# Designing a minibinder for a DUF2693 protein

The target is a DUF2693 domain-containing protein from Bacteroidales.

Target sequence: MKKQVTVTKENREFLEKAFKVSSVMIWKALTFESDTDLARRIRKLAVERGGIEMCFCPVLETMHDSDGYMRQYLPNGVMLEFNKNDGNGSVFFKGKEVRHYDQVMVSEIKFIQGWAMTLK

Starting binder: MEKSLEELLEEFFDSQDEDEMERLAKEILKRARGMSLRSLFPRINFFFFKSPENYYFLQYFLFNYQ

The two are predicted to dock like this:
């Protein structure tokens, strides 16, 4: 199980400009793939601007795993689950599936995430 | 004239240069916006063995940089 600091798109872009670093460097900092002084400062500012540290459970991507999933755990307690094999998505809140999407398009991901963040 | 998605993926997974990776990831996302996850992910997953690090960066980029 991996950790990450989740931030909005706007705050990711802010961090890139504030620290004058690439999106790869921001990714390494926010996913704890780097632990340099710079990475720690990036994470600190991200949390100060509303970013939330959370556990990230990556979907298994091995050749023997036919049911690969990508899961995102959002700060409001929502879990998003995308099935990479069939292209479907599900939104879980308080242990229940509250919405299902058939054949998710790449362009729809941000809207699904945005709606899921409105759940309370 | 323009590189195919598979050519972009191959270049992306061969790269260790952060600036090149970011540029290629942006182009990959641009090409992928009209695709379903079902269509896209088998193509990305094909390259996992070349660089799991690049795989996870691209996955993160697709879900967080739109």

Nothing here is measured in an assay: every structure and every effect on binding is a model's prediction.

1. What is your call on the binder substitution Y55Q, in helix 4: keep, cut, or indifferent? Indifferent; predicted binding is flat. The tyrosine hydrogen-bonds to target K84, which the shorter glutamine hardly reaches, so that bond appears dispensable. The starting design remains the template, the best design so far, on which each step builds.

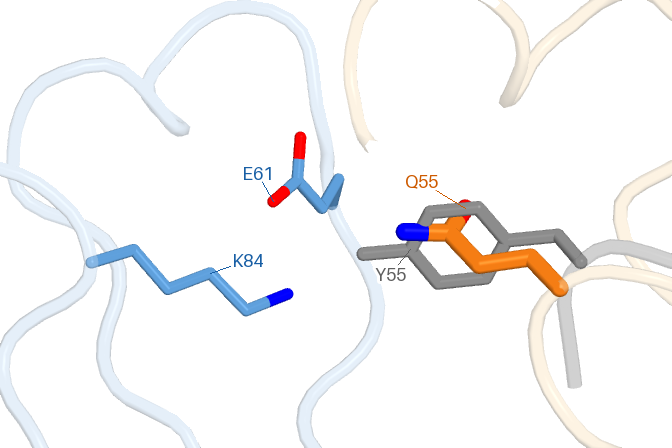
Y55Q beside target E61 and K84, with the old side chain gray, the new one orange and target residues blue. The close-ups each come from a single predicted structure, whose polar contacts are dashed; a bond that most other predictions lack is treated as absent in the text.

2. Is binding impaired by N45R, in helix 3? No, it is predicted to be preserved. The asparagine has no stable contact, and even the long arginine only brushes target H64, K84 and N85. The template stays as it is.

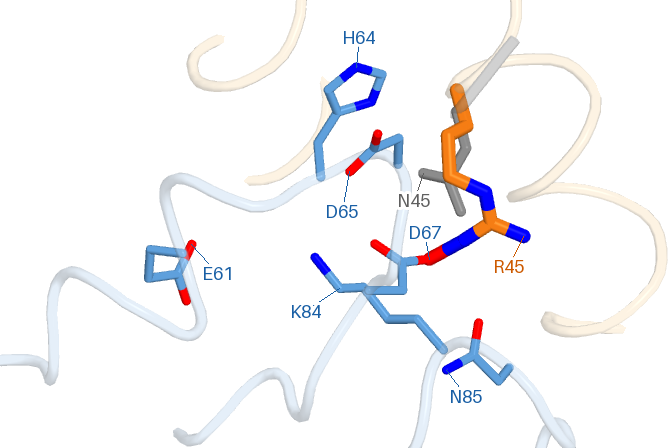
N45R with target H64, K84 and N85 among the surrounding residues.

3. Does L29P, in helix 2, make a weaker or stronger partner for the target? Weaker, by prediction, so it is dropped. The leucine only grazes target V106, and proline makes no lasting contact. Proline lacks the backbone NH that a helix needs and may distort the fold, which could explain why binder E53 stops resting on target W27 and binder Q59 loses its hydrogen bond to target K84.

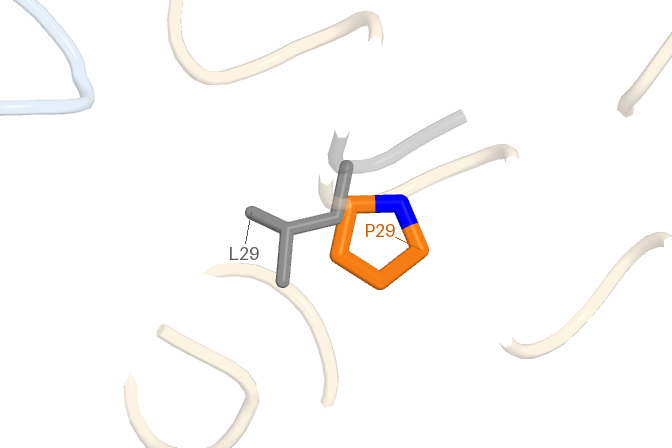
L29P, with the old binder laid onto the new pose and no target residue near enough to draw.

4. Is the variant with F41I in helix 3 and Y60H in helix 4 worth pursuing? No, it is predicted to bind worse. Isoleucine keeps the phenylalanine's contact with target K84 and adds target M70, but histidine gives up the tyrosine's packing against target W27 and T31, and the binder shifts. Losing that aromatic packing is a plausible cause, though the two substitutions cannot be separated.

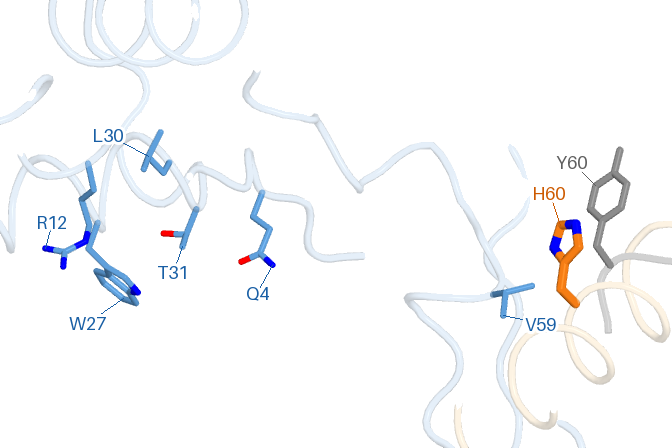
Y60H near target W27, L30 and T31.

5. Would you keep, cut, or shrug at D14A in helix 1 with F57Y in helix 4? Keep; predicted binding improves, and this becomes the template. Position 14 holds no steady contact before or after. Tyrosine 57 retains the ring's packing against target V24 and W27, and now also touches and hydrogen-bonds to target S23. An added hydroxyl suits that polar neighbor, although D14A may contribute too.

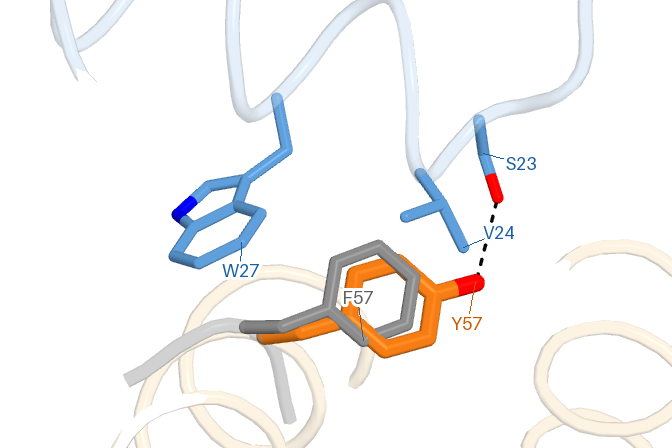
F57Y with target S23, V24 and W27.

6. Is binding impaired by N45K in helix 3 with Y55L in helix 4? Yes, the prediction is that it suffers, and both are discarded. Position 45 stays unengaged, while leucine cannot make the tyrosine's hydrogen bond to target K84. That loss is tolerated in step 1, but here binder Q59 also loses its bond to the same lysine, and binder L37 comes off target V106. These wider changes may account for the difference.

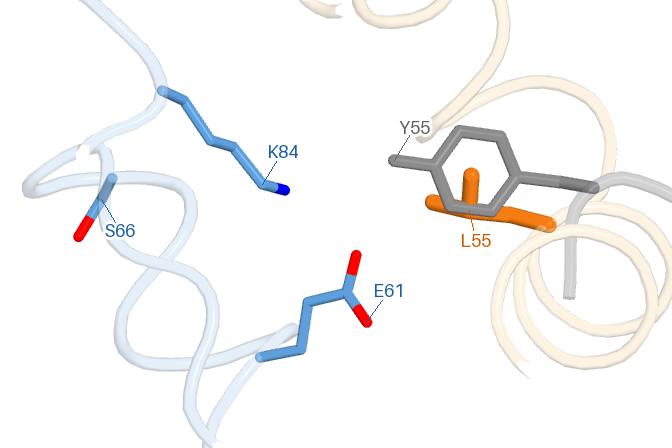
Y55L with target E61, S66 and K84.

7. Is the L37R variant, altered in helix 3, a weaker or stronger partner? Far weaker, the model suggests, so the leucine stays. It nestles against target F82, V104 and V106, and its backbone hydrogen-bonds to that of V104. With arginine, the binder cannot be placed reliably at all. A long, charged side chain probably fits this greasy patch poorly.

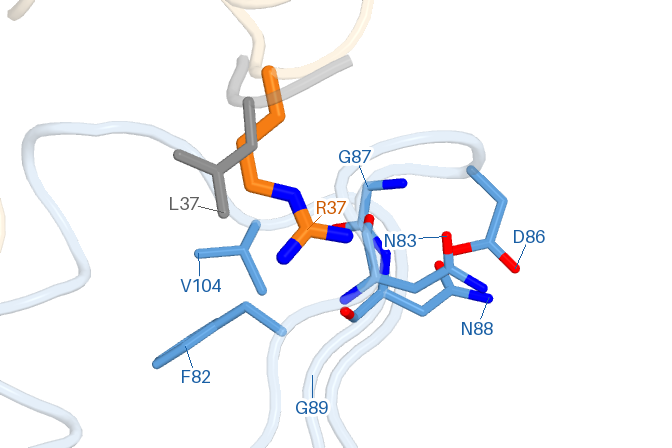
L37R laid onto the earlier design's pose, near target F82, D86 and V104.

8. Is A32Y, in helix 2, worth pursuing? No, it is expected to bind much worse. Alanine and tyrosine both merely skim target V106, but binder L37 loses its packing against that valine. The bulky ring may crowd the binder's own fold, though the contacts alone do not explain so large a drop.

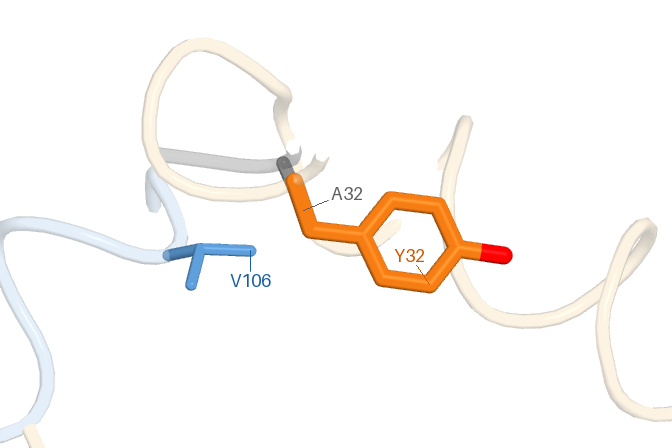
A32Y beside target V106.

9. How would you call Y57F with Q59D, both in helix 4: keep, cut, or indifferent? Cut; predicted binding worsens. Removing the hydroxyl at 57 forfeits the contacts with target S23. Aspartate 59 turns the glutamine's hydrogen bond with target K84 into a salt bridge but no longer packs against target M70. Binder Y65 also lets go of target E16. The new charge pair apparently cannot cover these losses.

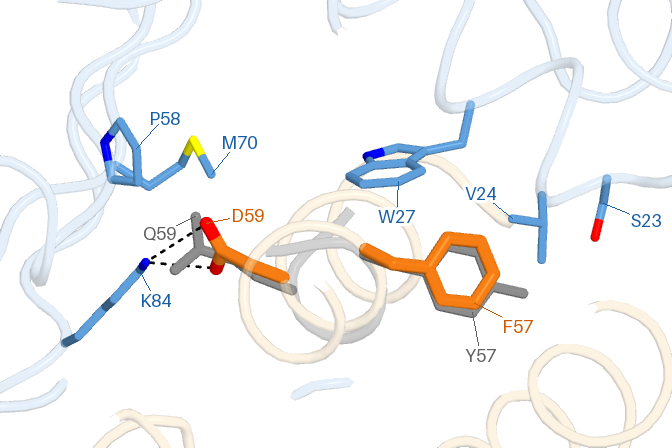
Y57F and Q59D with target S23, V24, W27, M70 and K84.

10. Is binding impaired by Y57N in helix 4 with Y65R in the tail? Yes, severely in the prediction, so neither is kept. Asparagine abandons the tyrosine's seat on target S23, V24 and W27. Arginine loses the other tyrosine's hold on target R12, E16 and S23, perhaps repelled by R12. The binder moves, and its E18 parts from target S22, V24 and K28. One or both rings likely help to position it.

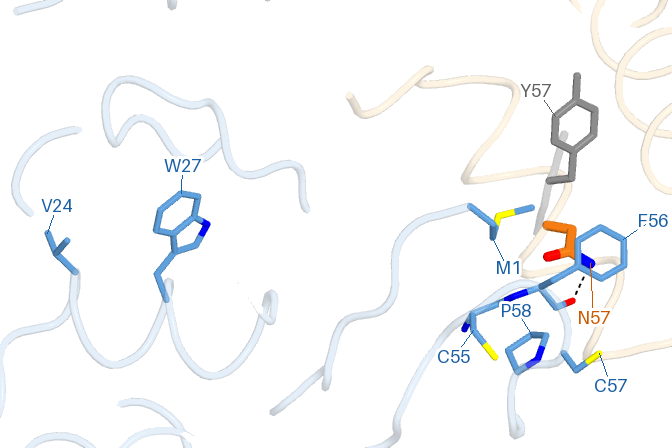
Y57N with target M1, V24, W27, C55 and C57.

11. Does Q66N, at the binder's last residue, give a weaker or stronger partner? Apparently neither, by prediction, and the template is unchanged. The shorter amide still lies against target V106 and hydrogen-bonds to its backbone. The glutamine's contacts with target K9 and K110 disappear, seemingly at little cost.

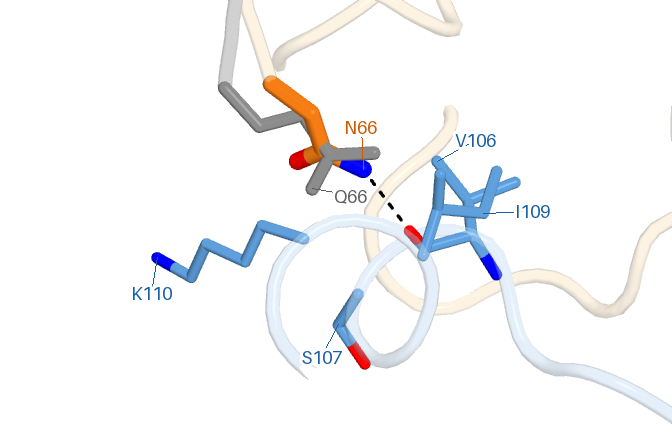
Q66N with target V106, S107, I109 and K110.

12. Is E53N with Y60L, both in helix 4, worth pursuing? No, modelled binding is worse. Asparagine 53 still touches target W27 and adds target E33, but, being neutral, cannot keep the glutamate's salt bridge to target K28. Leucine 60 loses the tyrosine's contact with target W27, and the binder settles differently. Either loss could be responsible.

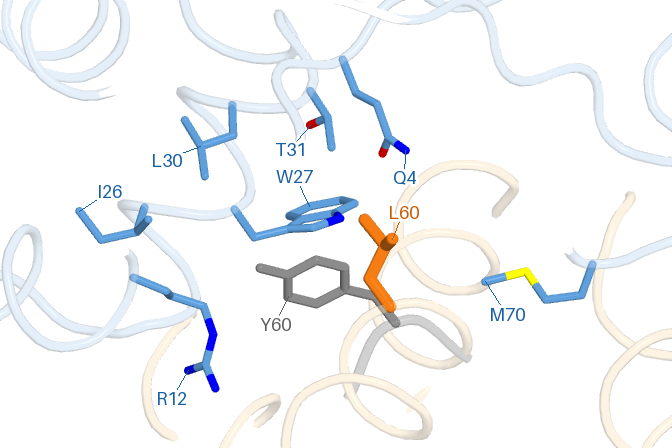
Y60L near target Q4, W27 and T31.

13. Give me a call on F63L, in helix 4: keep, cut, or indifferent? Keep; computed binding improves, making this the new template. Leucine preserves the packing against target M70 and F82 and the backbone hydrogen bond to target Q113, while trading target I109 for Q72. Elsewhere, binder F41 gains target M70, and binder Y65 hydrogen-bonds to target R12. A smaller hydrophobic residue may let these others settle closer.

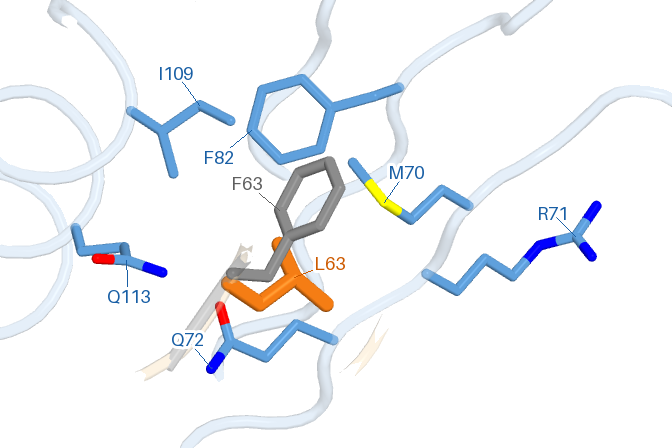
F63L with target M70, Q72, F82, I109 and Q113.

14. Is binding impaired by F48Y, in helix 3? No, it holds steady in the model. Neither ring has a persistent target contact in this template, so the added hydroxyl seems to have nothing to work with. The phenylalanine is retained.

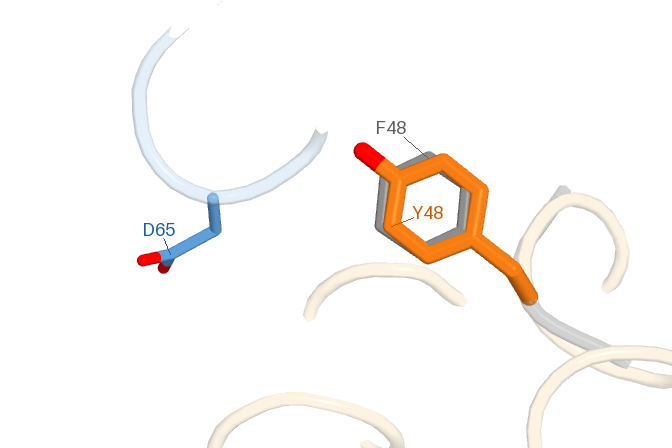
F48Y beside target D65.

15. Do F41D in helix 3 and Y60Q in helix 4 make a weaker or stronger partner? Much weaker, as predicted, with no dependable binding arrangement, and the template stands. Its F41 lies against target M70 and K84, and its Y60 against target W27. Replacing both rings with smaller polar groups probably strips nonpolar packing from two parts of the interface at once.

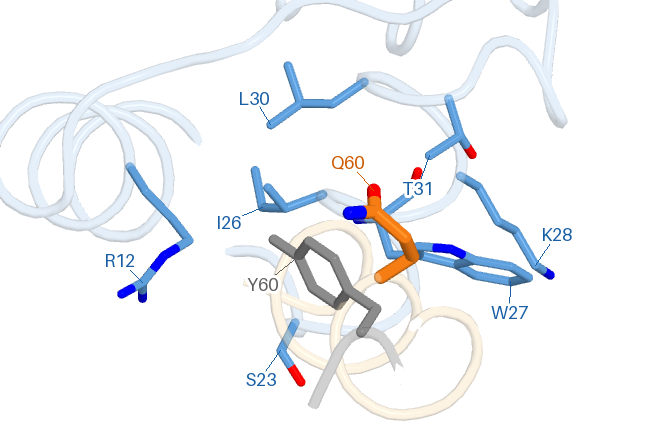
Y60Q laid onto the earlier design's pose, near target W27, L30 and T31.

16. Is L37Y in helix 3 with Q66H in the tail worth pursuing? No, it is predicted to bind far worse. Tyrosine reaches further than leucine, hydrogen-bonding to the backbone of target N83, G87 and N88, but loses target V106. Histidine keeps target K110 while giving up the glutamine's hold on that same valine. New polar contacts apparently need not make up for a lost hydrophobic fit, though either substitution may bear the blame.

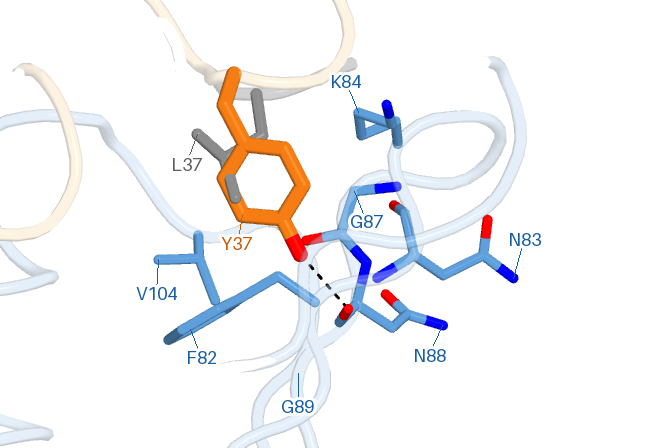
L37Y with target F82, N83, G87, N88 and V104.

17. What is your call on Y60E, in helix 4: keep, cut, or indifferent? Cut; predicted binding worsens. Glutamate finds no stable partner in place of the tyrosine's packing against target W27. Binder E53 also leaves that tryptophan, and binder E18 loses its salt bridge to target K28. Because position 60 changes alone here, this is the clearest sign that its tyrosine matters.

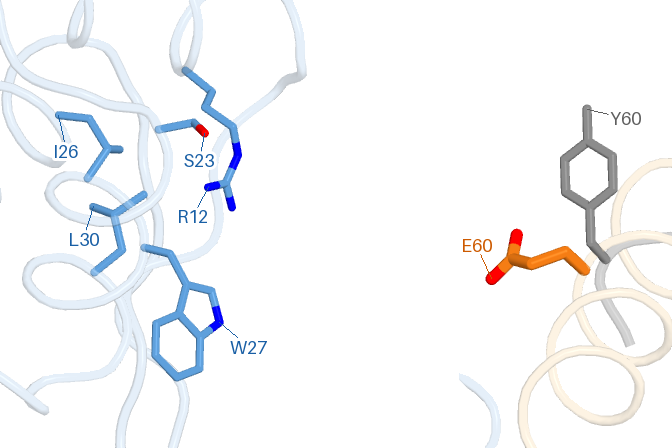
Y60E near target R12, S23 and W27.

18. Is binding impaired by M21W in helix 2 with Q66N in the tail? Not at all; it is predicted to be enhanced, and both enter the template. Like the methionine, tryptophan rests on target V24, perhaps covering it more fully. Asparagine 66 keeps target K110 and exchanges target V106 for I109, while binder E18 loses its hydrogen bond to target S22. Q66N alone is neutral in step 11, which points toward M21W, although that comparison uses an earlier template.

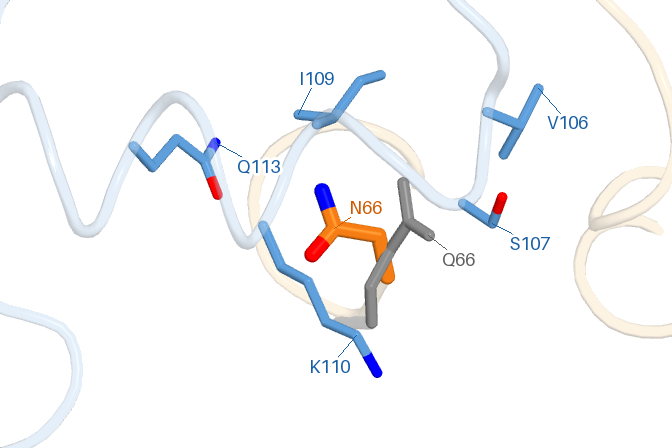
Q66N near target V106, I109, K110 and Q113.

The best design overall is the one from step 18. It carries D14A, M21W, F57Y, F63L and Q66N, has a confidently modelled interface, and is predicted to bind far better than the starting design.

Final binder: MEKSLEELLEEFFASQDEDEWERLAKEILKRARGMSLRSLFPRINFFFFKSPENYYYLQYFLLNYN

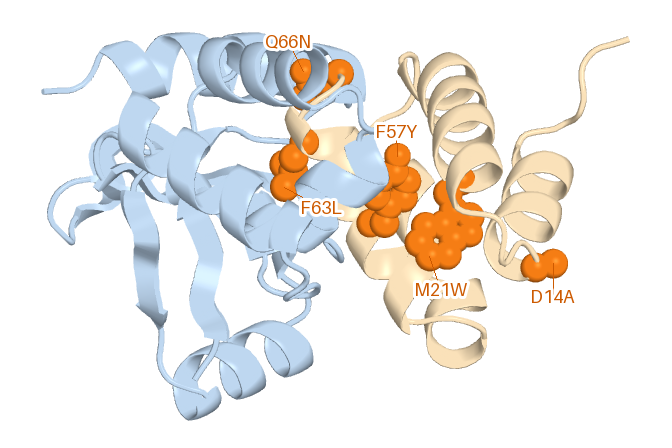
The whole final complex, with the target pale blue, the binder pale orange and side chains that differ from the start as orange spheres.

What does this target want from a binder? The predictions favor covering two patches with different kinds of side chain. On the patch formed by target M70, F82, V104 and V106, they favor leucine at binder positions 37 and 63, with F41 alongside and backbone hydrogen bonds from binder M35 and L37 to the two valines. On the target helix bearing S23, V24 and W27, they favor aromatics: tyrosine at binder position 60 and probably at 57, and probably tryptophan at 21.

Polar contacts surround these patches in the favored design. Binder E18 and E53 pair with target K28, binder Q59 bonds to target K84, and binder Y65 bonds to target R12 and E16, though none of these positions is tested alone. Binder positions 45, 48, 55 and 66 each tolerate a single substitution without predicted gain.

The predictions argue against arginine at binder position 37 and possibly tyrosine there, against a bulky ring at 32 or proline at 29, and against giving up the tyrosine at 60. They favor preserving hydrophobic fit over adding hydrogen bonds or salt bridges at its expense.